The target was ribosomal protein S8, annotated as a 30S subunit protein, from a fungus of the class Microbotryomycetes. Its site combined helices, strands and loops, and the binder was a nanobody of 115 residues.

Target sequence: MARHRWVPLAPTTQHMSLLSLLLSHGFISSVSYGSTNTSAASPPDPSSYAAARVSDKRVWAELKYRHDRPVLNKMRLVSSPSRRIFMDKDEIRRFVRGSRVKFVPGLGLGEVALVKSNEGWVDGREAVRRGLGGEVIARVG

Starting nanobody: QLQLVESGGGLVQAGGSMRLSCAASRNYFFHEGGWHRQAPGKQRELVAKIVEFNQQWADSVKGRFTISRDNTKNTVYLQMNSLKVEDTAVYYCAAKTYVLNRGYWGQGTQVTVSS

The two are predicted to dock like this:
């Protein structure tokens, strides 16, 4: 079977944080350490991570499909490299509760916001619970 | 929010074996997972931890206990063999994920080793 089920990313802290959030909300099926010794059609080989050269180390995400479409198709960036959207704790609260903030439409009931805070990456509702602001990276849902 | 739940504790005879499991309330990618224990009147002590693929043990359990993780089930296991009465304690799961830069603790599970 040659179906692409796995997506490799460089194992940066930002990628690990993004994938962990996506995994925790069920937008992807799994995350695994691995290397370039496997392909997108095969499960990753986690034992290869420690021995691999830095340039060959990977973190792999197993895509989740529903009715033959990737579940992750519903992710949209809010921040871009040329225009970063930052919200303080009060702004995040209003945004998560559905209000338009800084020209970004409020978060929908089924949506999850991905926020990069100074205490690490969090979803928007966790940011509200902890009183955190941060950069709003993306919305999913 | 993230919660850790221990399971597998209980009563076991000395010389026996027991496996503890620690599951996250959400399907998380763990940076670090570990087990601590606290006997009555004692301070909580590290038993074993795993950081990525590196394992560490307290000297008192080395060779008898094994820690492992199953990323597909989002679970950390502590396999305890050759149990002794002095292993009696409440065992706590601890973990760090890549989502918040802080640790998480479970509520604990009692392990009692009878002679």
């Amino acid at each position: 079977m040659a179906r692409h089920r796995w997506v490799p990313l460089a194992p940066t802290t930002q990628h690990m944080s993004l994938l962990s959030l996506l995994l925790s909300h069920g937008f992807i099926s799994s995350v695994s350490y691995g290397s370039t010794n496997t392909s997108a059609a095969s499960p990753p080989d986690p034992s290869s991570y420690a021995a691999a050269r830095v340039s060959d180390k990977r973190v792999w995400a197993e895509l989740k499909y529903r009715h033959d479409r990737p579940v992750l198709n519903k992710m949209r960036l809010v921040s871009s490299p040329s225009r970063r959207i930052f919200m303080d704790k009060d702004e995040i609260r209003r945004f998560v509760r559905g209000s338009r903030v800084k020209f970004v439409p409020g978060l929908g009931l089924g949506e999850v916001a991905l926020v990069k805070s100074n205490e690490g990456w969090v979803d928007g509702r966790e940011a509200v619970r902890r009183g955190l602001g941060g950069e709003v990276i993306a919305r999913v849902g | 929010q993230l919660q850790l739940v221990e399971s597998g504790g209980g009563l076991v005879q000395a010389g026996g074996s027991m496996r503890l499991s620690c599951a996250a309330s959400r399907n998380y990618f763990f940076h670090e997972g570990g087990w601590h224990r606290q006997a009555p009147g004692k301070q909580r002590e590290l038993v074993a931890k795993i950081v990525e693929f590196n394992q560490q043990w307290a000297d008192s359990v080395k060779g008898r206990f094994t820690i492992s993780r199953d990323n597909t089930k989002n679970t950390v296991y502590l396999q305890m063999n050759s149990l002794k009465v002095e292993d009696t304690a409440v065992y706590y799961c601890a973990a760090k994920t890549y989502v918040l830069n802080r640790g998480y603790w479970g509520q604990g599970t009692q392990v009692t080793v009878s002679s």

Numbering runs sequentially along each chain and follows no antibody scheme. Initially, binder Phe29 in CDR1 lay against target Met16, Ser20, Val31, Tyr33 and Val59, while CDR2 met target Tyr33, Pro46 and Tyr49. CDR3 stretched from the target's Met16 helix to its Val122 and Arg130. All structures and effects on binding came from a computer model, and none was measured.

The first variant combined F53L in CDR2 with Y98G and L100W in CDR3, and was predicted to be severely damaging relative to the start. It removed the rings that met target Tyr33 and enlarged the side chain facing target Val122. The nanobody could not be placed reliably, so its new contacts were unknown.

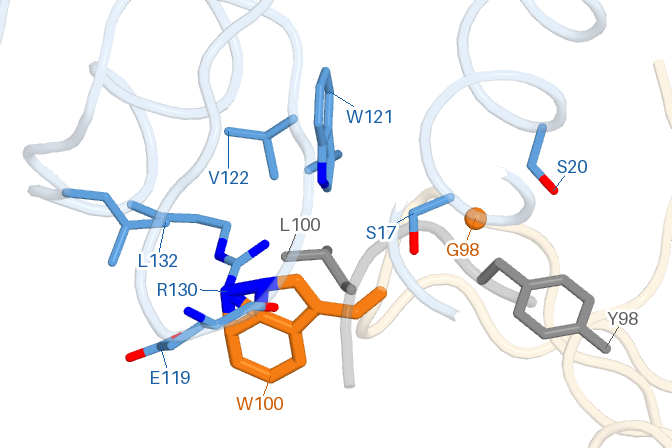
L100W and Y98G near target Ser17, Trp121 and Val122, with old side chains gray, new ones orange and target residues blue. Only one of the repeated predictions is pictured each time, with dashes for its possible hydrogen bonds; the discussion ignores those that don't recur across predictions.

E52I in CDR2 with N101Q in CDR3 was predicted to be advantageous, and became the running best. Binder Ile52 kept glutamate's contact with target Tyr33 and added Tyr49, while Gln101 lost asparagine's packing and backbone hydrogen bond with target Glu119. Binder Tyr28 also left target Ser24. Nonpolar packing against the tyrosines may have outweighed these losses, though neither swap was tested alone.

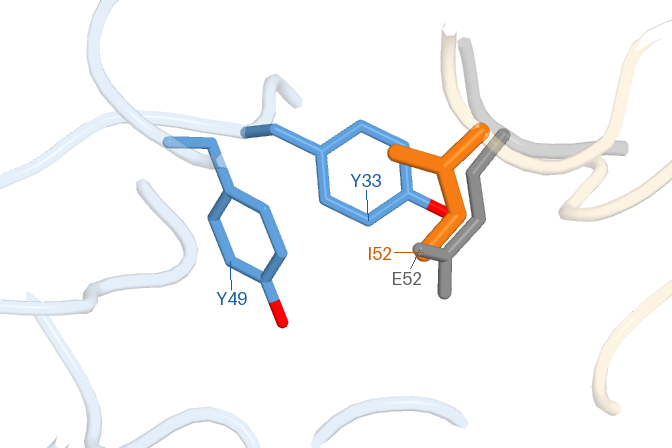
E52I beside target Tyr33 and Tyr49.

Pairing F53L with Y98E was predicted to be highly damaging. Binder Tyr98 had rested on target Met16 and hydrogen-bonded to Tyr33. A charged glutamate would plausibly suit methionine poorly, but no dependable structure emerged to check this.

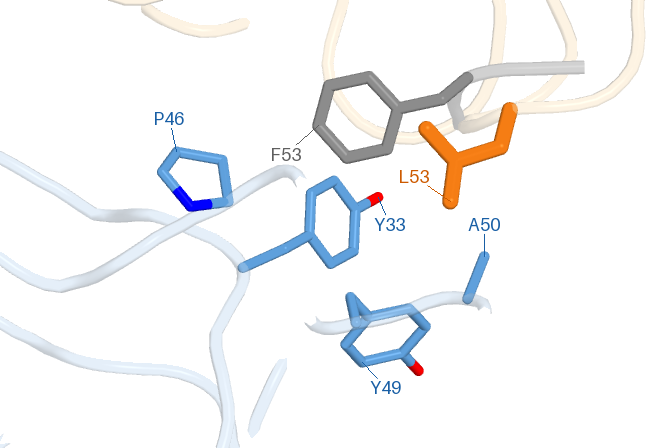
F53L near target Tyr33 and Pro46, with the variant laid onto the earlier design's pose.

For R26D in CDR1 with L100E, the prediction was severely damaging. Binder Arg26 had only grazed target Ser24, whereas Leu100 lay against target Val122 and Arg130 and shared a backbone hydrogen bond with Trp121. Burying a carboxylate there could be costly even beside an arginine, although the new arrangement was unresolved.

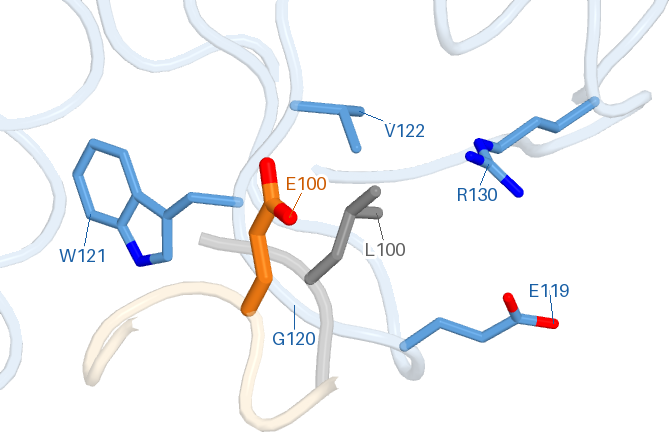
L100E near target Trp121, Val122 and Arg130, overlaid on the earlier design's pose.

F53W and L100T together were predicted to be very damaging. Tryptophan added bulk where binder Phe53 met target Tyr33 and Pro46, and threonine offered less nonpolar surface to target Val122. Either could have spoiled the fit, which the model left uncertain.

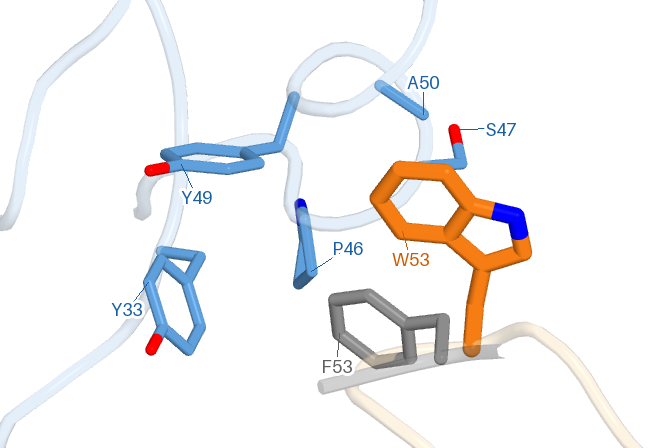
F53W beside target Tyr33, Pro46 and Tyr49.

A variant carrying F53P, L100I and R102K was predicted to be strongly damaging, and had no reliable pose. Binder Arg102 in CDR3 had merely brushed target Glu119. Proline may have distorted CDR2, or isoleucine, which branches closer to the backbone than leucine, may have fitted poorly against target Val122.

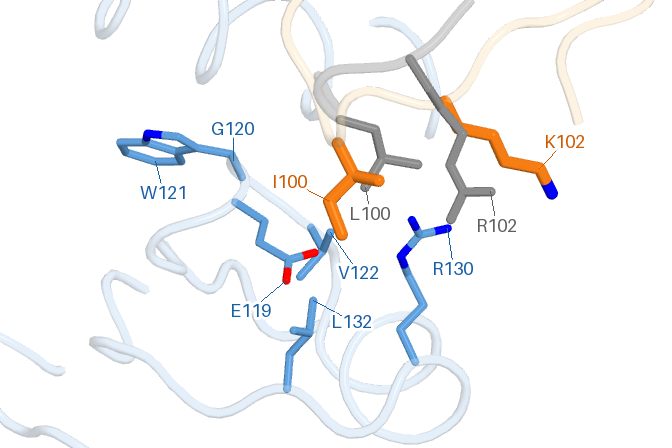
L100I and R102K near target Glu119, Val122 and Arg130.

Y98F with L100S was predicted to be heavily damaging. Phenylalanine lacked the hydroxyl presumably used to bond with target Tyr33, and serine was probably too small and polar to cover target Val122. The model gave no trustworthy placement.

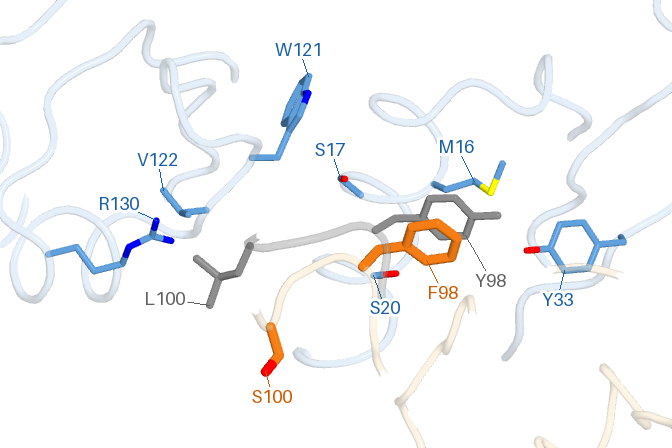
Y98F and L100S among target Met16, Tyr33 and Val122.

The swaps Y28W, V99A and R102W were jointly predicted to be severely damaging. Binder Val99 in CDR3 had sat against target Ser20 and Leu21, while the other two residues made only glancing contact. Alanine may have left a gap, or the tryptophans may have crowded the rim; the geometry was too uncertain to tell.

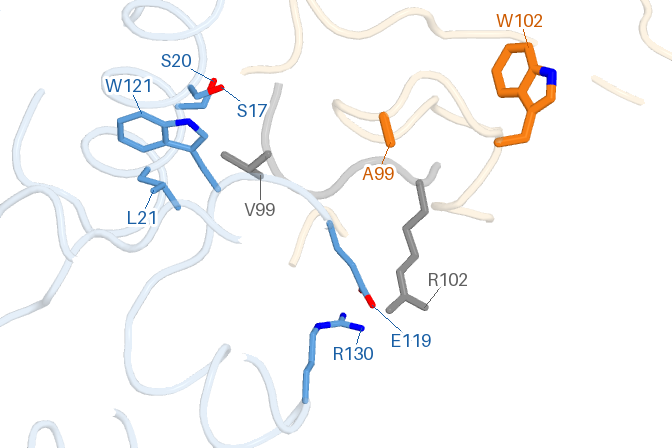
V99A and R102W near target Ser20, Leu21 and Glu119, superimposed on the earlier design's pose.

Combining F53V with R102A was predicted to be advantageous, and both were carried forward. Binder Val53 stayed on target Tyr33 and exchanged Pro46 for Tyr49 and Ala50, while Ala102 gave up arginine's faint touch on target Glu119. Binder Asn27 gained a backbone hydrogen bond with target Ser24, and binder Tyr28 returned to that serine. This resettling may have helped, despite bringing binder Arg26 near the like-charged target Arg129.

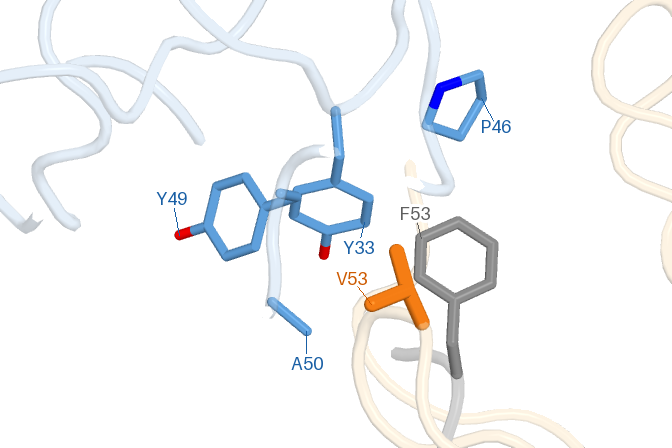
F53V beside target Tyr33, Pro46, Tyr49 and Ala50.

F29L and F30V in CDR1, together with Y98E, were predicted to be very damaging. Binder Phe29 had covered the largely nonpolar patch around target Met16, Val31 and Val59, while Phe30 only skimmed target Tyr33. No credible pose resulted, perhaps because target Met16 lost the rings of both binder Phe29 and Tyr98.

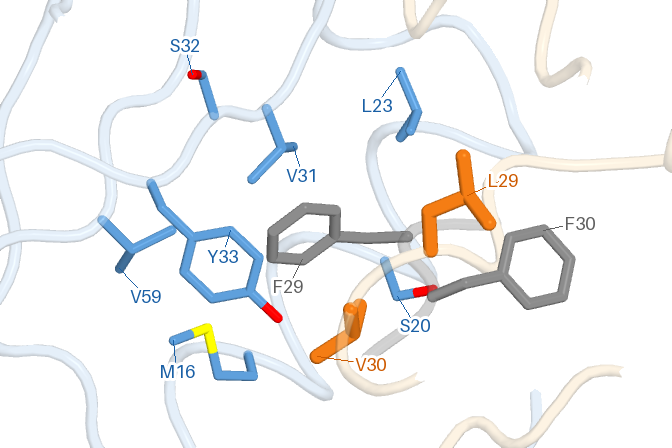
F29L and F30V near target Met16, Val31 and Tyr33, laid onto the earlier design's pose.

The prediction for V53L with Y98F was strongly damaging. Binder Val53 had packed against target Tyr33, and Tyr98 had hydrogen-bonded to it. Both swaps were conservative, which suggests that this region was sensitive to exact shape or bonding, but the new contacts could not be established.

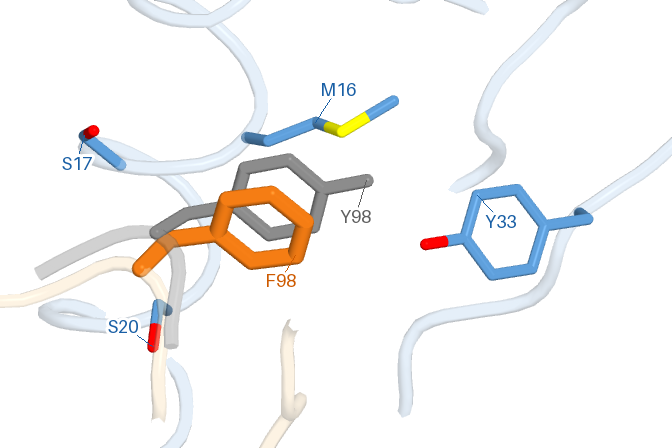
Y98F beside target Met16, Ser17 and Tyr33.

Y28R, Y98F and L100D were predicted to be severely damaging as a set. They replaced the ring on target Ser24, removed the hydroxyl near target Tyr33 and put a short, charged side chain where leucine had met target Val122. Without a settled pose, their effects remained unclear.

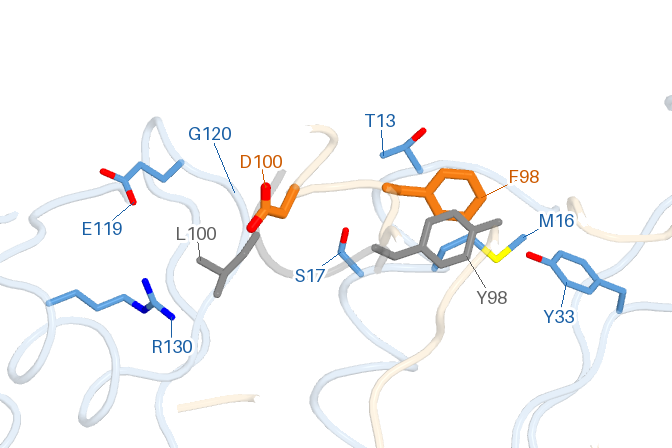
Y98F and L100D near target Met16, Tyr33 and Arg130, overlaid on the earlier design's pose.

F29Y with L100H was predicted to be highly damaging. Both swaps added polarity where binder side chains had met valines, target Val31 and Val59 for the former and Val122 for the latter. Polar groups buried without partners are costly, a possible reason that no clear pose emerged.

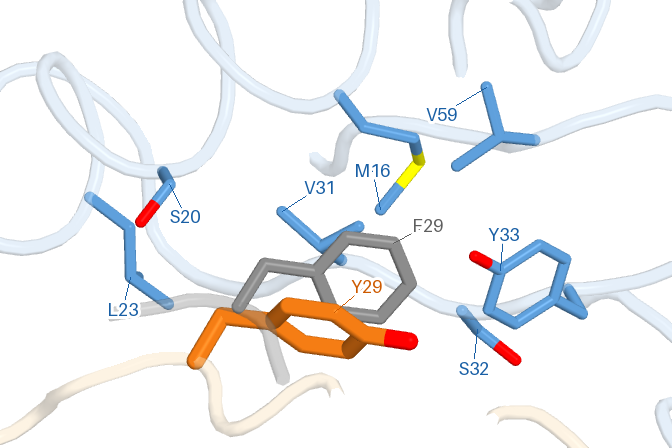
F29Y among target Met16, Val31, Tyr33 and Val59.

Joining H31P in CDR1 to L100G was predicted to be greatly damaging, and left the placement in doubt. Binder His31 had scarcely reached target Tyr33, but proline could have bent its loop. Glycine removed the whole side chain that lay on target Val122 and Arg130.

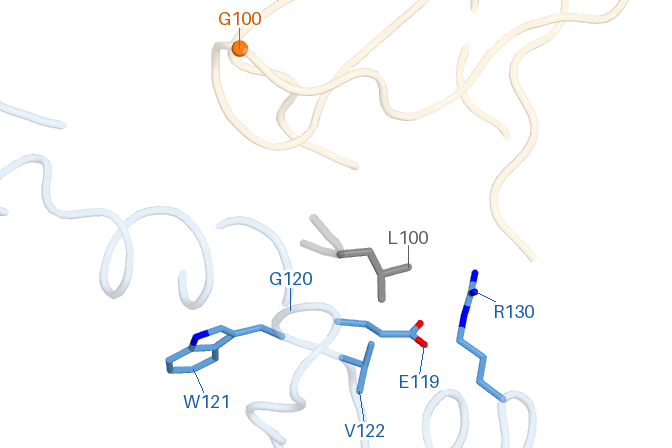
L100G near target Trp121, Val122 and Arg130, superimposed on the earlier design's pose.

F30L, I52E and V53F were predicted to be advantageous, giving a new running best with the starting CDR2 restored. Binder Leu30 formed a backbone hydrogen bond to target Tyr33, which phenylalanine had hardly touched. Binder Glu52 lost target Tyr49, while Phe53 kept valine's partners. Elsewhere, binder Val99 gained target Ser17, Leu100 gained target Gly120, Arg26 left target Arg129 and Asn27 left target Leu23. The loops may have seated better overall, but no single swap could be credited.

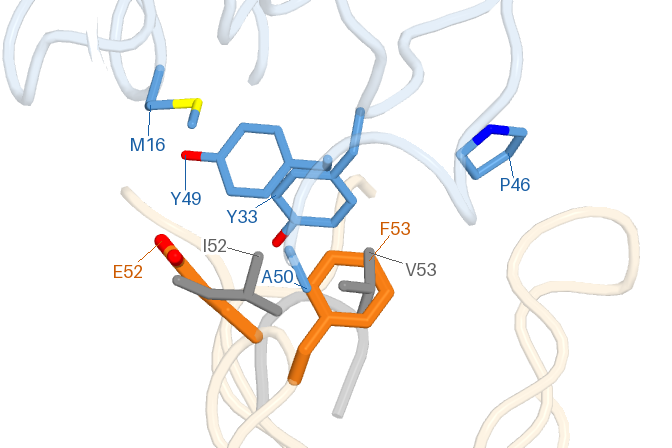
V53F and I52E beside target Tyr33, Tyr49 and Ala50.

Y28W with F29Y was predicted to be severely damaging. Binder Tyr28 had leaned on target Ser24, and Phe29 on target Met16, Val31, Tyr33 and Val59. Keeping both aromatic was not enough for a reliable pose, possibly because the added bulk or hydroxyl did not fit.

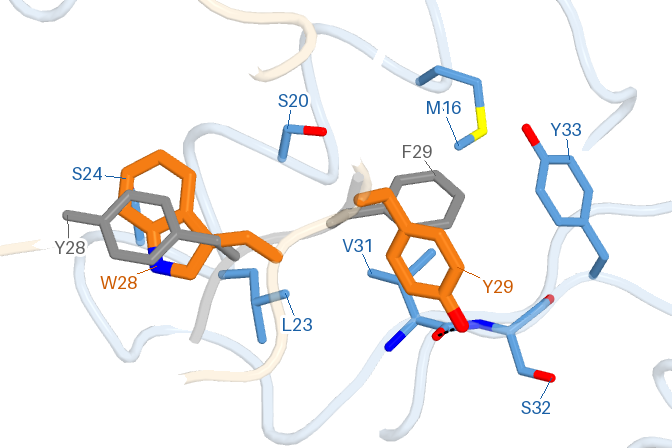
F29Y and Y28W near target Met16, Ser24 and Val31.

A variant with Y28I, F29V and L100G was predicted to be very damaging. It shrank the side chains facing target Ser24, Val31 and Val122, respectively. Packing was probably lost in both CDR1 and CDR3, though the complex could not be modelled with confidence.

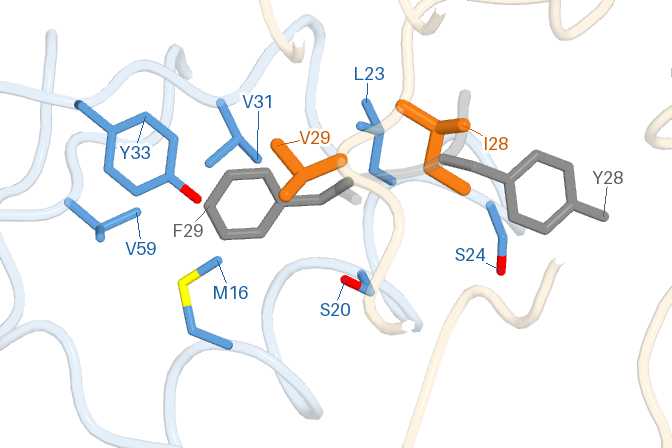
F29V and Y28I near target Ser24, Val31 and Val59.

Y98F with L100N was predicted to be strongly damaging. Binder Phe98 kept target Met16 and the backbone bond to Ser17, but lost the hydrogen bond to Tyr33. Binder Asn100 held none of leucine's contacts, including the backbone bond with target Trp121, suggesting that side-chain packing had supported that bond. Binder Gln101 gained a hydrogen bond to the backbone of target Glu119, but binder Asn27, Leu30 and Glu52 all lost contacts.

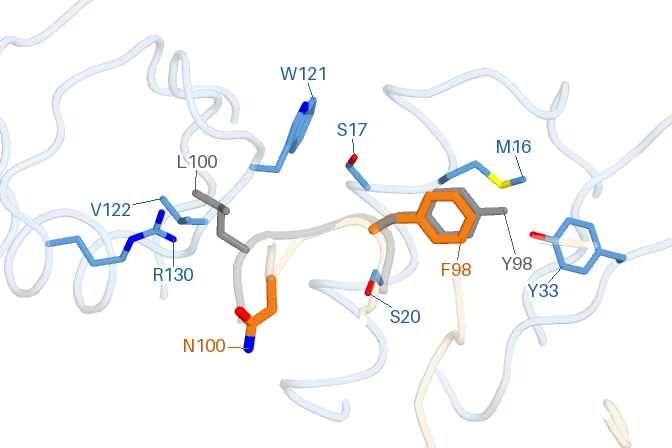
L100N and Y98F among target Met16, Tyr33, Trp121 and Val122.

The best design overall came from the F30L, I52E and V53F variant. It differed from the start by F30L, N101Q and R102A, a combination predicted to be highly advantageous, and its interface was modelled with confidence.

Final nanobody: QLQLVESGGGLVQAGGSMRLSCAASRNYFLHEGGWHRQAPGKQRELVAKIVEFNQQWADSVKGRFTISRDNTKNTVYLQMNSLKVEDTAVYYCAAKTYVLQAGYWGQGTQVTVSS

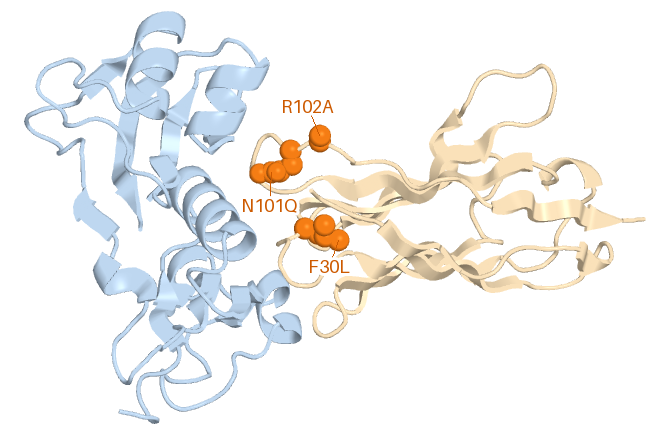
The final complex, with the target pale blue, the binder pale orange and side chains that differ from the start as orange spheres.

The predictions favored a binder that covered the target's nonpolar patches and surrounded its Tyr33. On the binder, that meant phenylalanine at 29 against target Met16, Val31 and Val59; tyrosine at 98, able to hydrogen-bond to target Tyr33; valine at 99 against target Ser20 and Leu21; and leucine at 100 against target Val122 and Arg130. Backbone hydrogen bonds joined binder Asn27, Leu30, Tyr98 and Leu100 to target Ser24, Tyr33, Ser17 and Trp121, respectively.

There was more freedom at binder position 52, where glutamate and isoleucine both appeared in favored designs, and at 53, where phenylalanine and valine did. Binder positions 101 and 102 needed no steady contact. The predictions disfavored every variant that altered binder Tyr28, Phe29, Tyr98, Val99 or Leu100, or put leucine, tryptophan or proline at 53. Since swaps always came in groups, these are cautions about combinations, best supported for replacing Leu100, Tyr98 or Phe29, even with a close chemical relative.